Student: The target is a CENP-V/GFA domain-containing protein from Geothermobacter.

Target sequence: MSEPITGRCACGAIHYRITTRIRQAVNCHCSMCRSHNGSAFTSYAVLPGRYFELLDNEHKLTDYGFSERVHKHFCSVCGTPLFNTNSRYPDYRMVFLGTLDDAGAVMPNANIFCSSRLGWVREIDAIPSFNEAFGK

Starting minibinder: QDDENLTPEELEERLEEARLMFFMLMQNFYQEAEERAWKGRRAGKNVSVKTIRKSLMPSLKRDARAIAAKMSPVQRKEFEELFQEWLAEQ

The two are predicted to dock like this:
């Protein structure tokens, strides 16, 4: 019996468990998501909500509707975006891979909205790499 | 794509996969319209998400057929029923 996949916001006020194998995860390059999340692209797993168990005893989860149907859910204390929902299909969760406790355990299996992909994202491995801080 | 001799658990897993693929198709369709509208607004244009969605319908139908064609028979039936239910709402 495999262990559930776990995650949390940066301050630890909100935790979650995923009680199924992640079968779909994507890197999304759309420009709207870049703007709302402040990142070069957004990586998320897609799963039915019945497998997503949220623990938020202090009621710190809040949300922002950034399109007609999609809400970003994030920690009100530390600002960590945890997952998105779509009100037309409320039974699904789009869970941000960066919030997993072991983010390296999940491999995205598609890049989507590549017509909006930042050109330099394709060149990440070609720019100078430092194992530590800049210059180190 | 062999649907024969599935346990109840294996059948439900295949149906869940079909439902997940349907959600991904529809989420991508809605998101494409929002992305185009967002880019238009950032360029100072007045753009309608509904008009863009209407223009995307042919590609959505084509994509739905391509996805269904790769599915097992039980998955295809589930996927196509969901898509037809959505179409009926339009």
């Amino acid at each position: 019996m495999s262990e559930p996949i776990t995650g949390r916001c940066a301050c630890g006020a909100i935790h979650y468990r995923i009680t199924t194998r992640i079968r779909q995860a994507v890197n999304c390059h759309c420009s709207m998501c870049r703007s709302h999340n402040g990142s070069a692209f957004t990586s998320y797993a897609v799963l039915p909500g019945r497998y997503f168990e949220l623990l938020d005893n202090e009621h710190k989860l809040t949300d922002y509707g950034f399109s007609e149907r999609v809400h970003k859910h994030f920690c009100s204390v530390c600002g960590t975006p945890l997952f998105n929902t779509n009100s037309r299909y409320p039974d699904y969760r789009m869970v941000f891979l960066g919030t997993l406790d072991d983010a390296g355990a999940v491999m995205p299996n598609a890049n989507i909205f590549c017509s909006s992909r930042l050109g330099w994202v394709r060149e990440i491995d070609a720019i100078p790499s430092f194992n530590e801080a800049f210059g180190k | 794509q062999d649907d024969e001799n599935l346990t109840p658990e294996e059948l439900e897993e295949r149906l869940e996969e079909a439902r997940l693929m349907f959600f991904m198709l529809m989420q991508n369709f809605y998101q494409e319209a929002e992305e185009r509208a967002w880019k238009g607004r950032r360029a100072g244009k007045n753009v309608s998400v509904k008009t863009i969605r209407k223009s995307l319908m042919p590609s959505l139908k084509r994509d739905a057929r391509a996805i269904a064609a790769k599915m097992s028979p039980v998955q295809r039936k589930e996927f196509e029923e969901l898509f037809q239910e959505w179409l009926a709402e339009q």

Tutor: The structures, and every verdict on whether binding rises, falls or holds, come from computation rather than measurement.

Student: What do the binder mutations L20K, Q27W and Q31V do?

Tutor: They bring a large predicted loss. Binder Leu20 rests against target Val46 and Tyr92, whereas lysine only grazes that area, probably a poor home for a charge. Trp27 gains hydrophobic contacts but gives up the glutamine's hydrogen bond to target Asn86. Val31 keeps the contact with target Phe113.

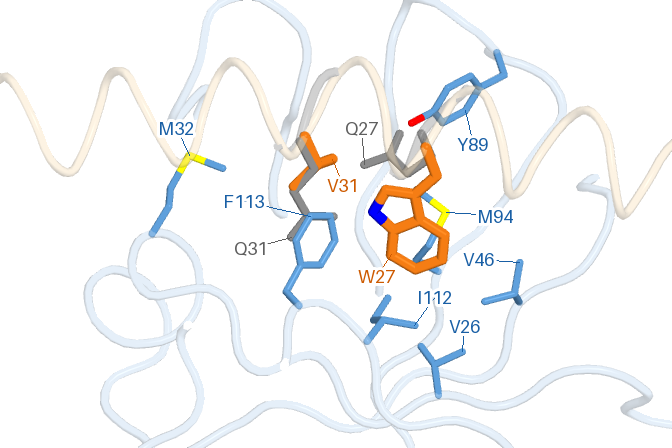
Q27W and Q31V near target Val26, Val46, Met94 and Phe113, with old side chains gray, new ones orange and target residues blue. Each close-up shows one of several predicted models, with close polar atoms joined by dashes; the text counts only contacts that most of the models share.

Student: What about E12Y, F22L and E35L?

Tutor: The modelled interface deteriorates. Binder Glu35 hydrogen-bonds to the backbone of target Ser31 and Met32 and to the side chains of Ser31 and Ser116, which leucine cannot do. Leu22 also loses the phenylalanine's contact with target Tyr89. Together these seem to outweigh Tyr12's new hydrogen bonds to target Arg50 and Tyr51.

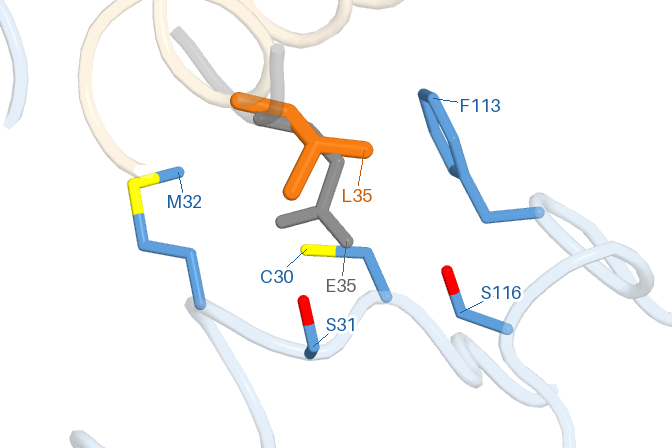
E35L beside target Cys30, Ser31, Met32 and Ser116.

Student: And M24W with E35R?

Tutor: The predicted loss is large, and the binder cannot be placed reliably. In the incumbent, the best design so far, Met24 lies against target Gln24 and Val46. Tryptophan may crowd that spot, and arginine cannot accept hydrogen bonds as Glu35 does, but both explanations are conjecture.

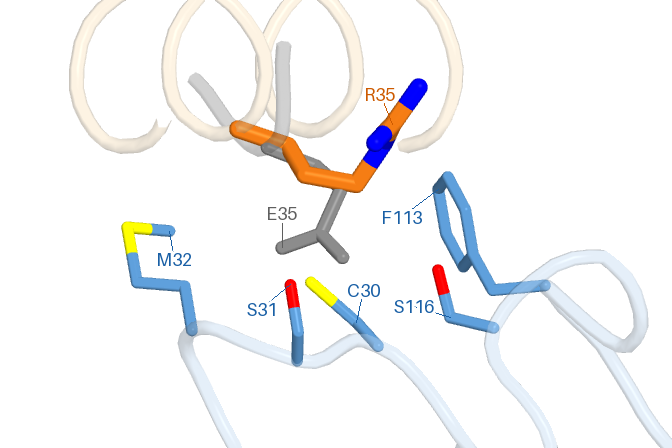
E35R with target Ser31, Met32 and Ser116.

Student: How do F22I, M26L and E35F fare?

Tutor: The modelled interface deteriorates sharply, and the binder shifts position. Its Phe22 and Met26 both lean on target Tyr89, and neither branched replacement holds that contact. Phe35 touches target Ser31, Met32 and Ser35, but without the glutamate's hydrogen bonds.

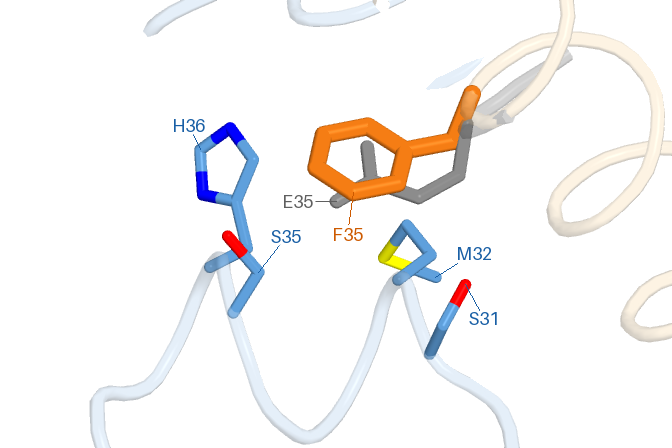
E35F near target Ser31, Met32 and Ser35, with the old binder laid onto the new pose.

Student: What happens with E12D and Q31A?

Tutor: There is a large predicted loss, with no trustworthy placement of the binder. Its Glu12 only brushes target Arg50, while Gln31 lies against target Phe113. Alanine might leave a gap there, though such modest contacts hardly explain so big an effect.

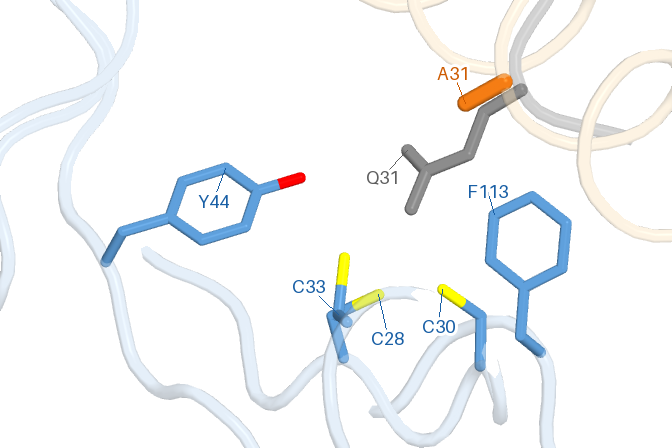
Q31A near target Cys30 and Phe113, with the variant laid onto the earlier design's pose.

Student: Suppose the step is K39T with E89Y.

Tutor: Again the predicted loss is large and the binding position uncertain. Binder Lys39 hydrogen-bonds to target Ser116, and Glu89, on the binder's third helix, forms a salt bridge with target Arg88. Threonine may be too short for the first job, and tyrosine lacks the charge for the second.

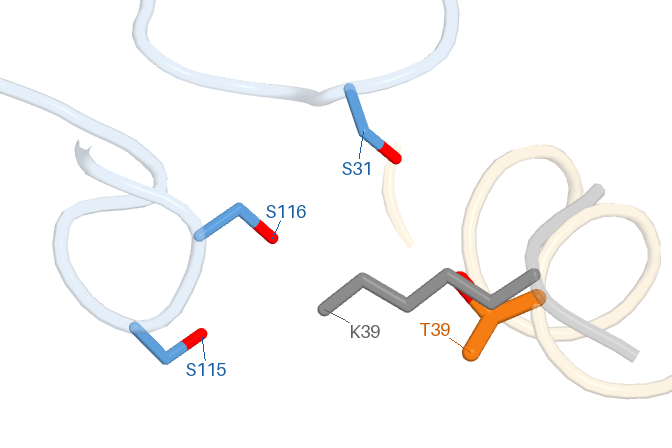
K39T near target Ser115 and Ser116, with the variant laid onto the earlier design's pose.

Student: What comes of N28W and E35Y?

Tutor: The modelled interface deteriorates badly. Binder Trp28 settles against target Ile112 and Phe113, which asparagine scarcely reaches. But Tyr35 merely touches target Ser31, and the hydrogen bonds from binder positions 35 and 39 disappear. The added bulk apparently cannot make up for them.

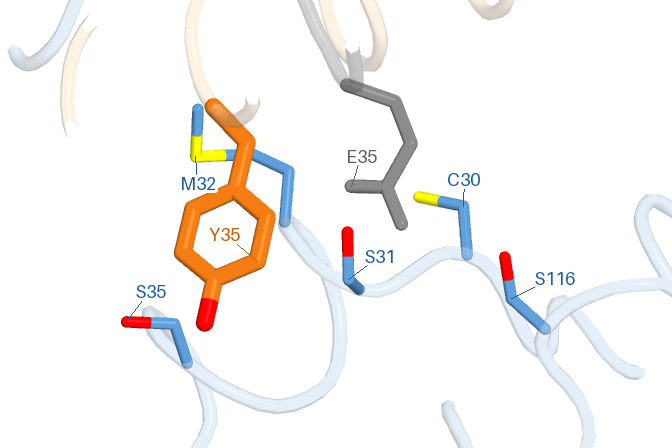
E35Y beside target Ser31, Met32 and Ser116.

Student: And E16D with Q27N?

Tutor: This is a predicted gain, and the design becomes the incumbent. Each side chain shortens by one carbon. Binder Asp16 retains the salt bridge to target Arg50 and the hydrogen bond to Tyr51. Asn27 leaves target Met94, keeps its hydrogen bond to Asn86 and adds one to Arg69. Nearby, binder Tyr30 gains a hydrogen bond to target Arg88 and contact with Tyr89. That richer polar network may be the reason, though neither mutation is seen alone.

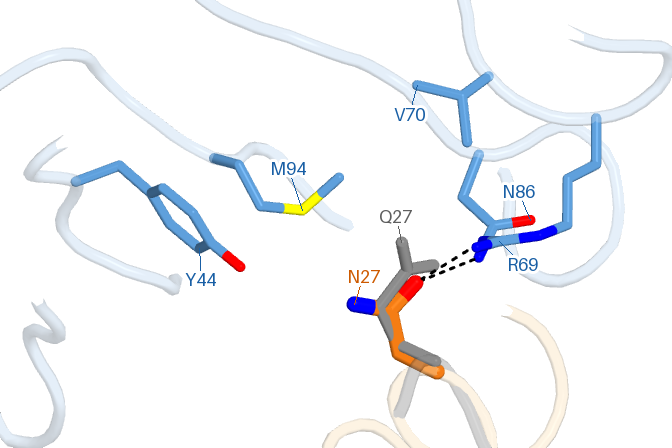
Q27N among target Arg69, Asn86 and Met94.

Student: On that incumbent, what do M24Y and E35L do?

Tutor: They produce a large predicted loss. Binder Tyr24 keeps the methionine's contacts and adds target Val26. Leu35, however, forfeits the hydrogen bonds around target Ser31, and binder Lys39 again lets go of target Ser116. I suspect those lost bonds, without being able to clear the tyrosine.

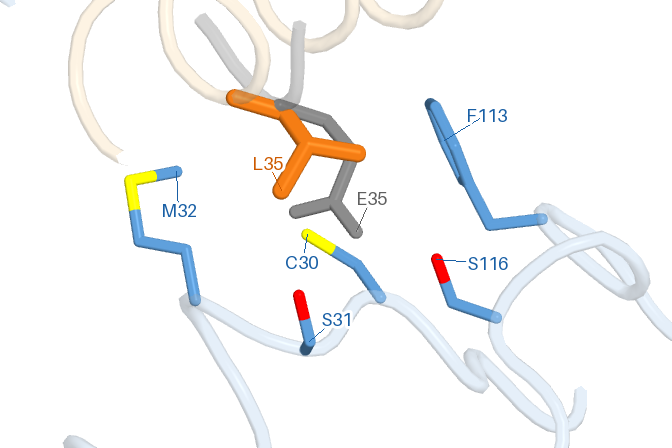
E35L with target Cys30, Ser31, Met32 and Ser116.

Student: How about E17H, F22M and Y30K?

Tutor: The modelled interface deteriorates severely. Binder Tyr30 lies against target Arg69, Arg88 and Tyr89 and hydrogen-bonds to Arg88. Lysine keeps only Arg69, setting one positive charge beside another. Met22 fails to hold target Tyr89, while His17, like the glutamate, hardly meets target Arg23.

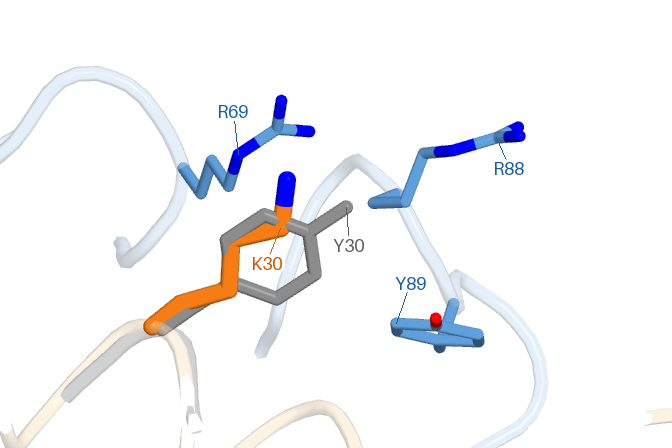
Y30K near target Arg69, Arg88 and Tyr89.

Student: What follows from M26K and K39P?

Tutor: A large predicted loss follows. Binder Lys26 stays against target Tyr89 and even adds a hydrogen bond to the backbone of Arg88. But Pro39 loses the bond to target Ser116, and proline tends to disrupt helices. Binder Phe22 also leaves target Tyr89, and Asn27 its bond to target Arg69, so the damage is spread out.

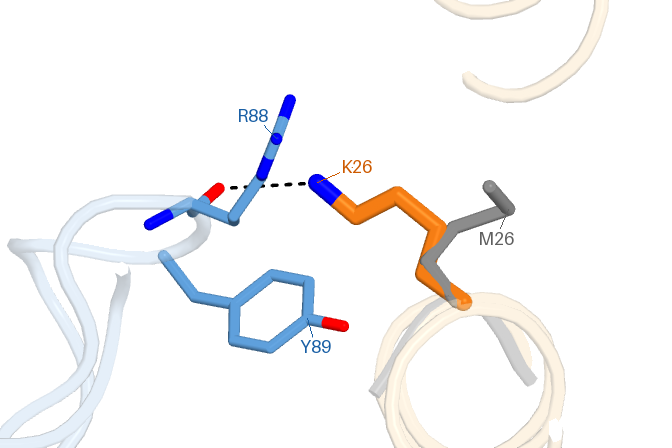
M26K beside target Arg88 and Tyr89.

Student: And E13R, E17Y and E34Q together?

Tutor: The modelled interface deteriorates. Binder Glu13 and Glu34 form salt bridges with target Arg23 and Arg69, respectively, and both go. Arg13 has a backbone hydrogen bond to Arg23, and Gln34 turns to target Met32 and Ser67. Tyr17 gains contact with Arg23, but apparently too little to offset the missing charge pairs.

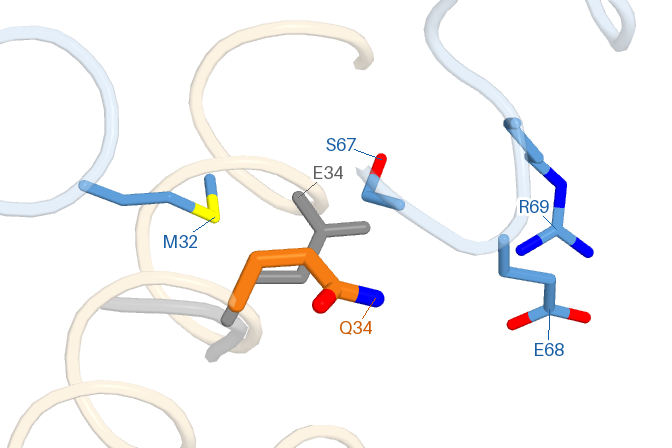
E34Q among target Met32, Ser67, Glu68 and Arg69.

Student: What about E13D, E17Y and N28T?

Tutor: The modelled interface improves, making this the incumbent. Binder Asp13 forms salt bridges with target Arg21 as well as Arg23, plus a backbone hydrogen bond to Arg23. Tyr17 lies against Arg23, a pairing that suits an aromatic ring, and Thr28 makes firmer contact with target Phe113 than asparagine does. Since Tyr17 also appears in the previous step, it does not guarantee a gain, and the credit stays shared.

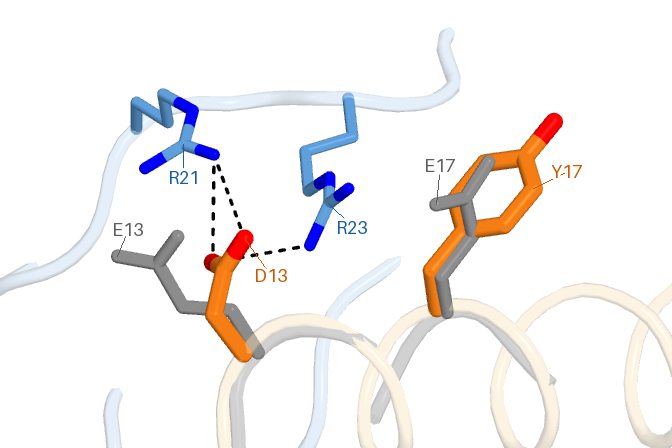
E13D and E17Y with target Arg21 and Arg23.

Student: From there, what do M26N and Y30R do?

Tutor: The result is a predicted loss. Binder Asn26 stays on target Tyr89 and hydrogen-bonds to it. Arg30 finds a salt bridge with target Glu68, but abandons Arg88 and Tyr89 and sits close to the positive Arg69. Binder Asn27 and Glu34 both lose their bonds to that arginine, suggesting a disturbed network.

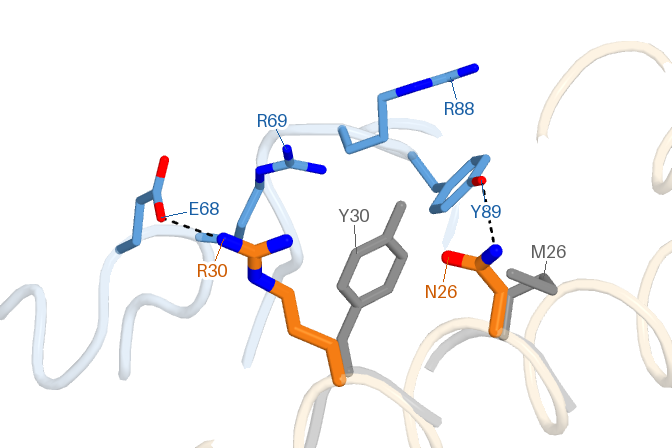
Y30R and M26N near target Glu68, Arg69, Arg88 and Tyr89.

Student: How does Q31E with E35K turn out?

Tutor: The modelled interface deteriorates. Binder Glu31 keeps target Phe113 and adds Cys30, but Lys35 retains only Cys30. Lysine donates hydrogen bonds where the target backbone seems to want an acceptor, and the acid at position 31 does not take over that role.

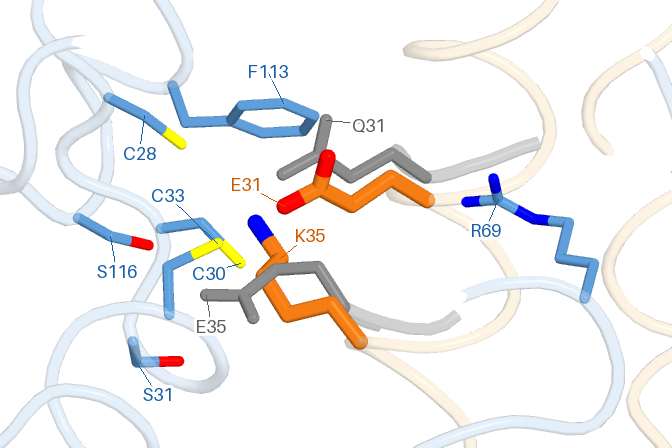
E35K and Q31E near target Cys30, Ser31, Phe113 and Ser116.

Student: And L20V with M26Q?

Tutor: They give a predicted loss. Binder Val20 keeps target Gln24 and Val46 but trades Tyr92 for Pro48, perhaps filling the patch less well than leucine. Gln26 still touches target Tyr89, though neighboring binder Tyr30 loses its hydrogen bond to target Arg88.

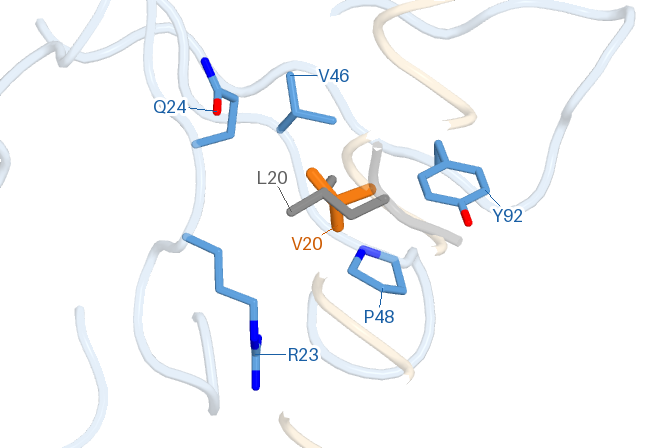
L20V among target Gln24, Val46, Pro48 and Tyr92.

Student: What is the effect of D16S and E35K?

Tutor: The modelled interface deteriorates here too. Binder Ser16 only skims target Arg50, without the aspartate's salt bridge or its hydrogen bond to Tyr51. Lys35 again drops the bonds to target Ser31, Met32 and Ser116. Polar anchors thus go missing at both ends of the contact surface.

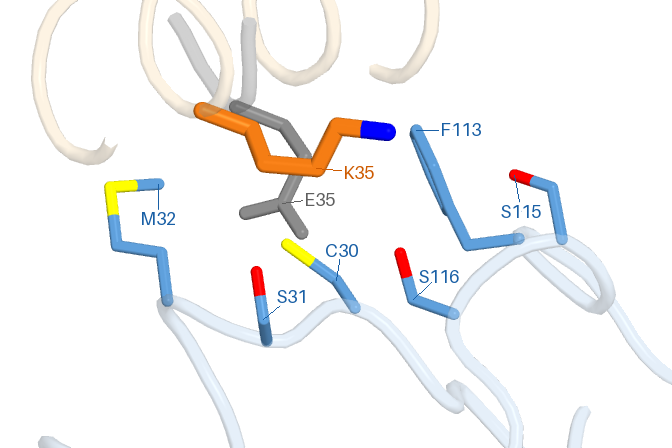
E35K beside target Cys30, Ser31, Met32 and Ser116.

Student: What about Y17N, R19S and E35A?

Tutor: A predicted loss results. Binder Ser19 removes a positive charge near target Arg50 and preserves the backbone hydrogen bond to Tyr92. But Asn17 has little contact with target Arg23, binder Asp13 loses its bridge to target Arg21, and Ala35 makes none of the glutamate's bonds. Alanine is small, so crowding alone is unlikely to explain the trouble at position 35.

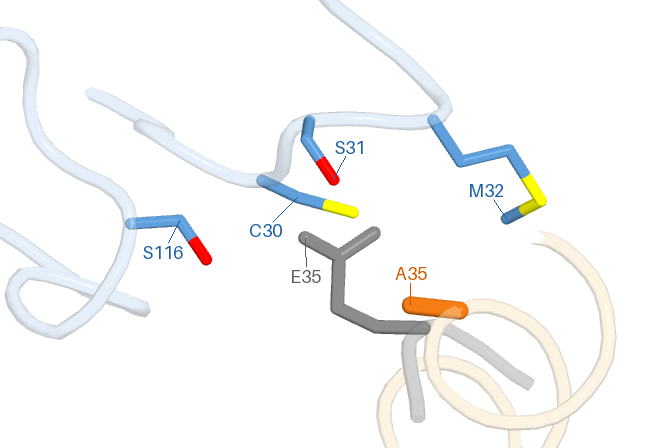
E35A with target Cys30, Ser31, Met32 and Ser116.

Student: And D13E with N27H?

Tutor: The modelled interface deteriorates. Binder Glu13 keeps the backbone bond to target Arg23 but neither salt bridge, although glutamate does pair with Arg23 in earlier designs. His27 holds target Asn86 and touches Met94, yet loses Arg69, while binder Tyr30 comes away from target Arg88 and Tyr89. The shorter residues seem to fit these networks better.

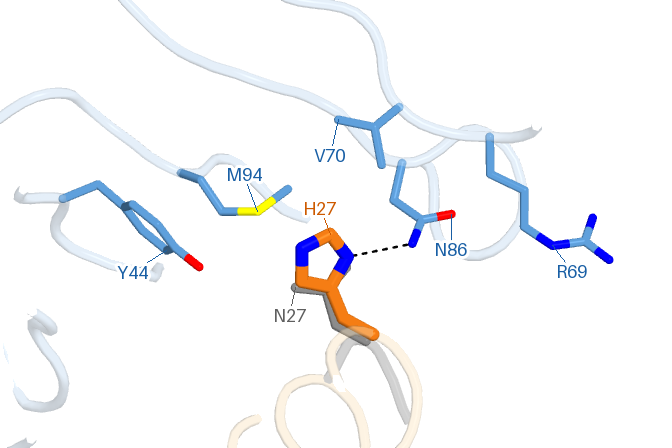
N27H among target Arg69, Asn86 and Met94.

Student: Which design is best overall?

Tutor: It is the incumbent carrying E16D and Q27N, followed by E13D, E17Y and N28T. It shows a predicted gain over the start, and its interface is modelled with confidence.

Final sequence: QDDENLTPEELEDRLDYARLMFFMLMNTFYQEAEERAWKGRRAGKNVSVKTIRKSLMPSLKRDARAIAAKMSPVQRKEFEELFQEWLAEQ

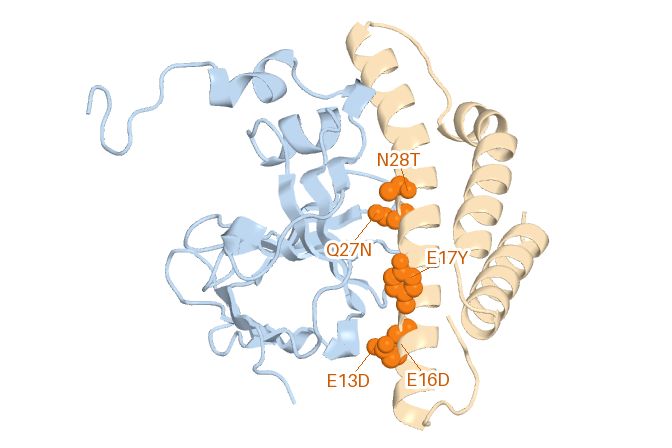
The whole final complex, with the target pale blue, the binder pale orange and the side chains that differ from the start as orange spheres.

Student: So what does this target want from a binder?

Tutor: The predictions favor one long helix with a hydrophobic middle and polar anchors on either side, though mutations always come in groups, so each preference is an inference. At one end, they favor aspartates at binder positions 13 and 16, facing target Arg21, Arg23 and Arg50, with Tyr17 against Arg23. In the middle, binder Leu20, Phe23 and Met24 cover the patch around target Val46, while Phe22 and Met26 rest on target Tyr89.

Further along, they favor a short amide at binder position 27, tyrosine at 30 and an acid at 34, engaging target Arg69, Asn86 and Arg88. Binder Thr28 and Gln31 meet target Phe113, and Trp38 covers target Met32. The most consistent preference is for binder Glu35, accepting hydrogen bonds around target Ser31, with Lys39 reaching target Ser116: every design that replaces either shows a predicted loss.

The predictions argue against positive charges at binder positions 13, 20 and 30, against giving up the ring at 22, and against trading well-placed hydrogen bonds for hydrophobic bulk.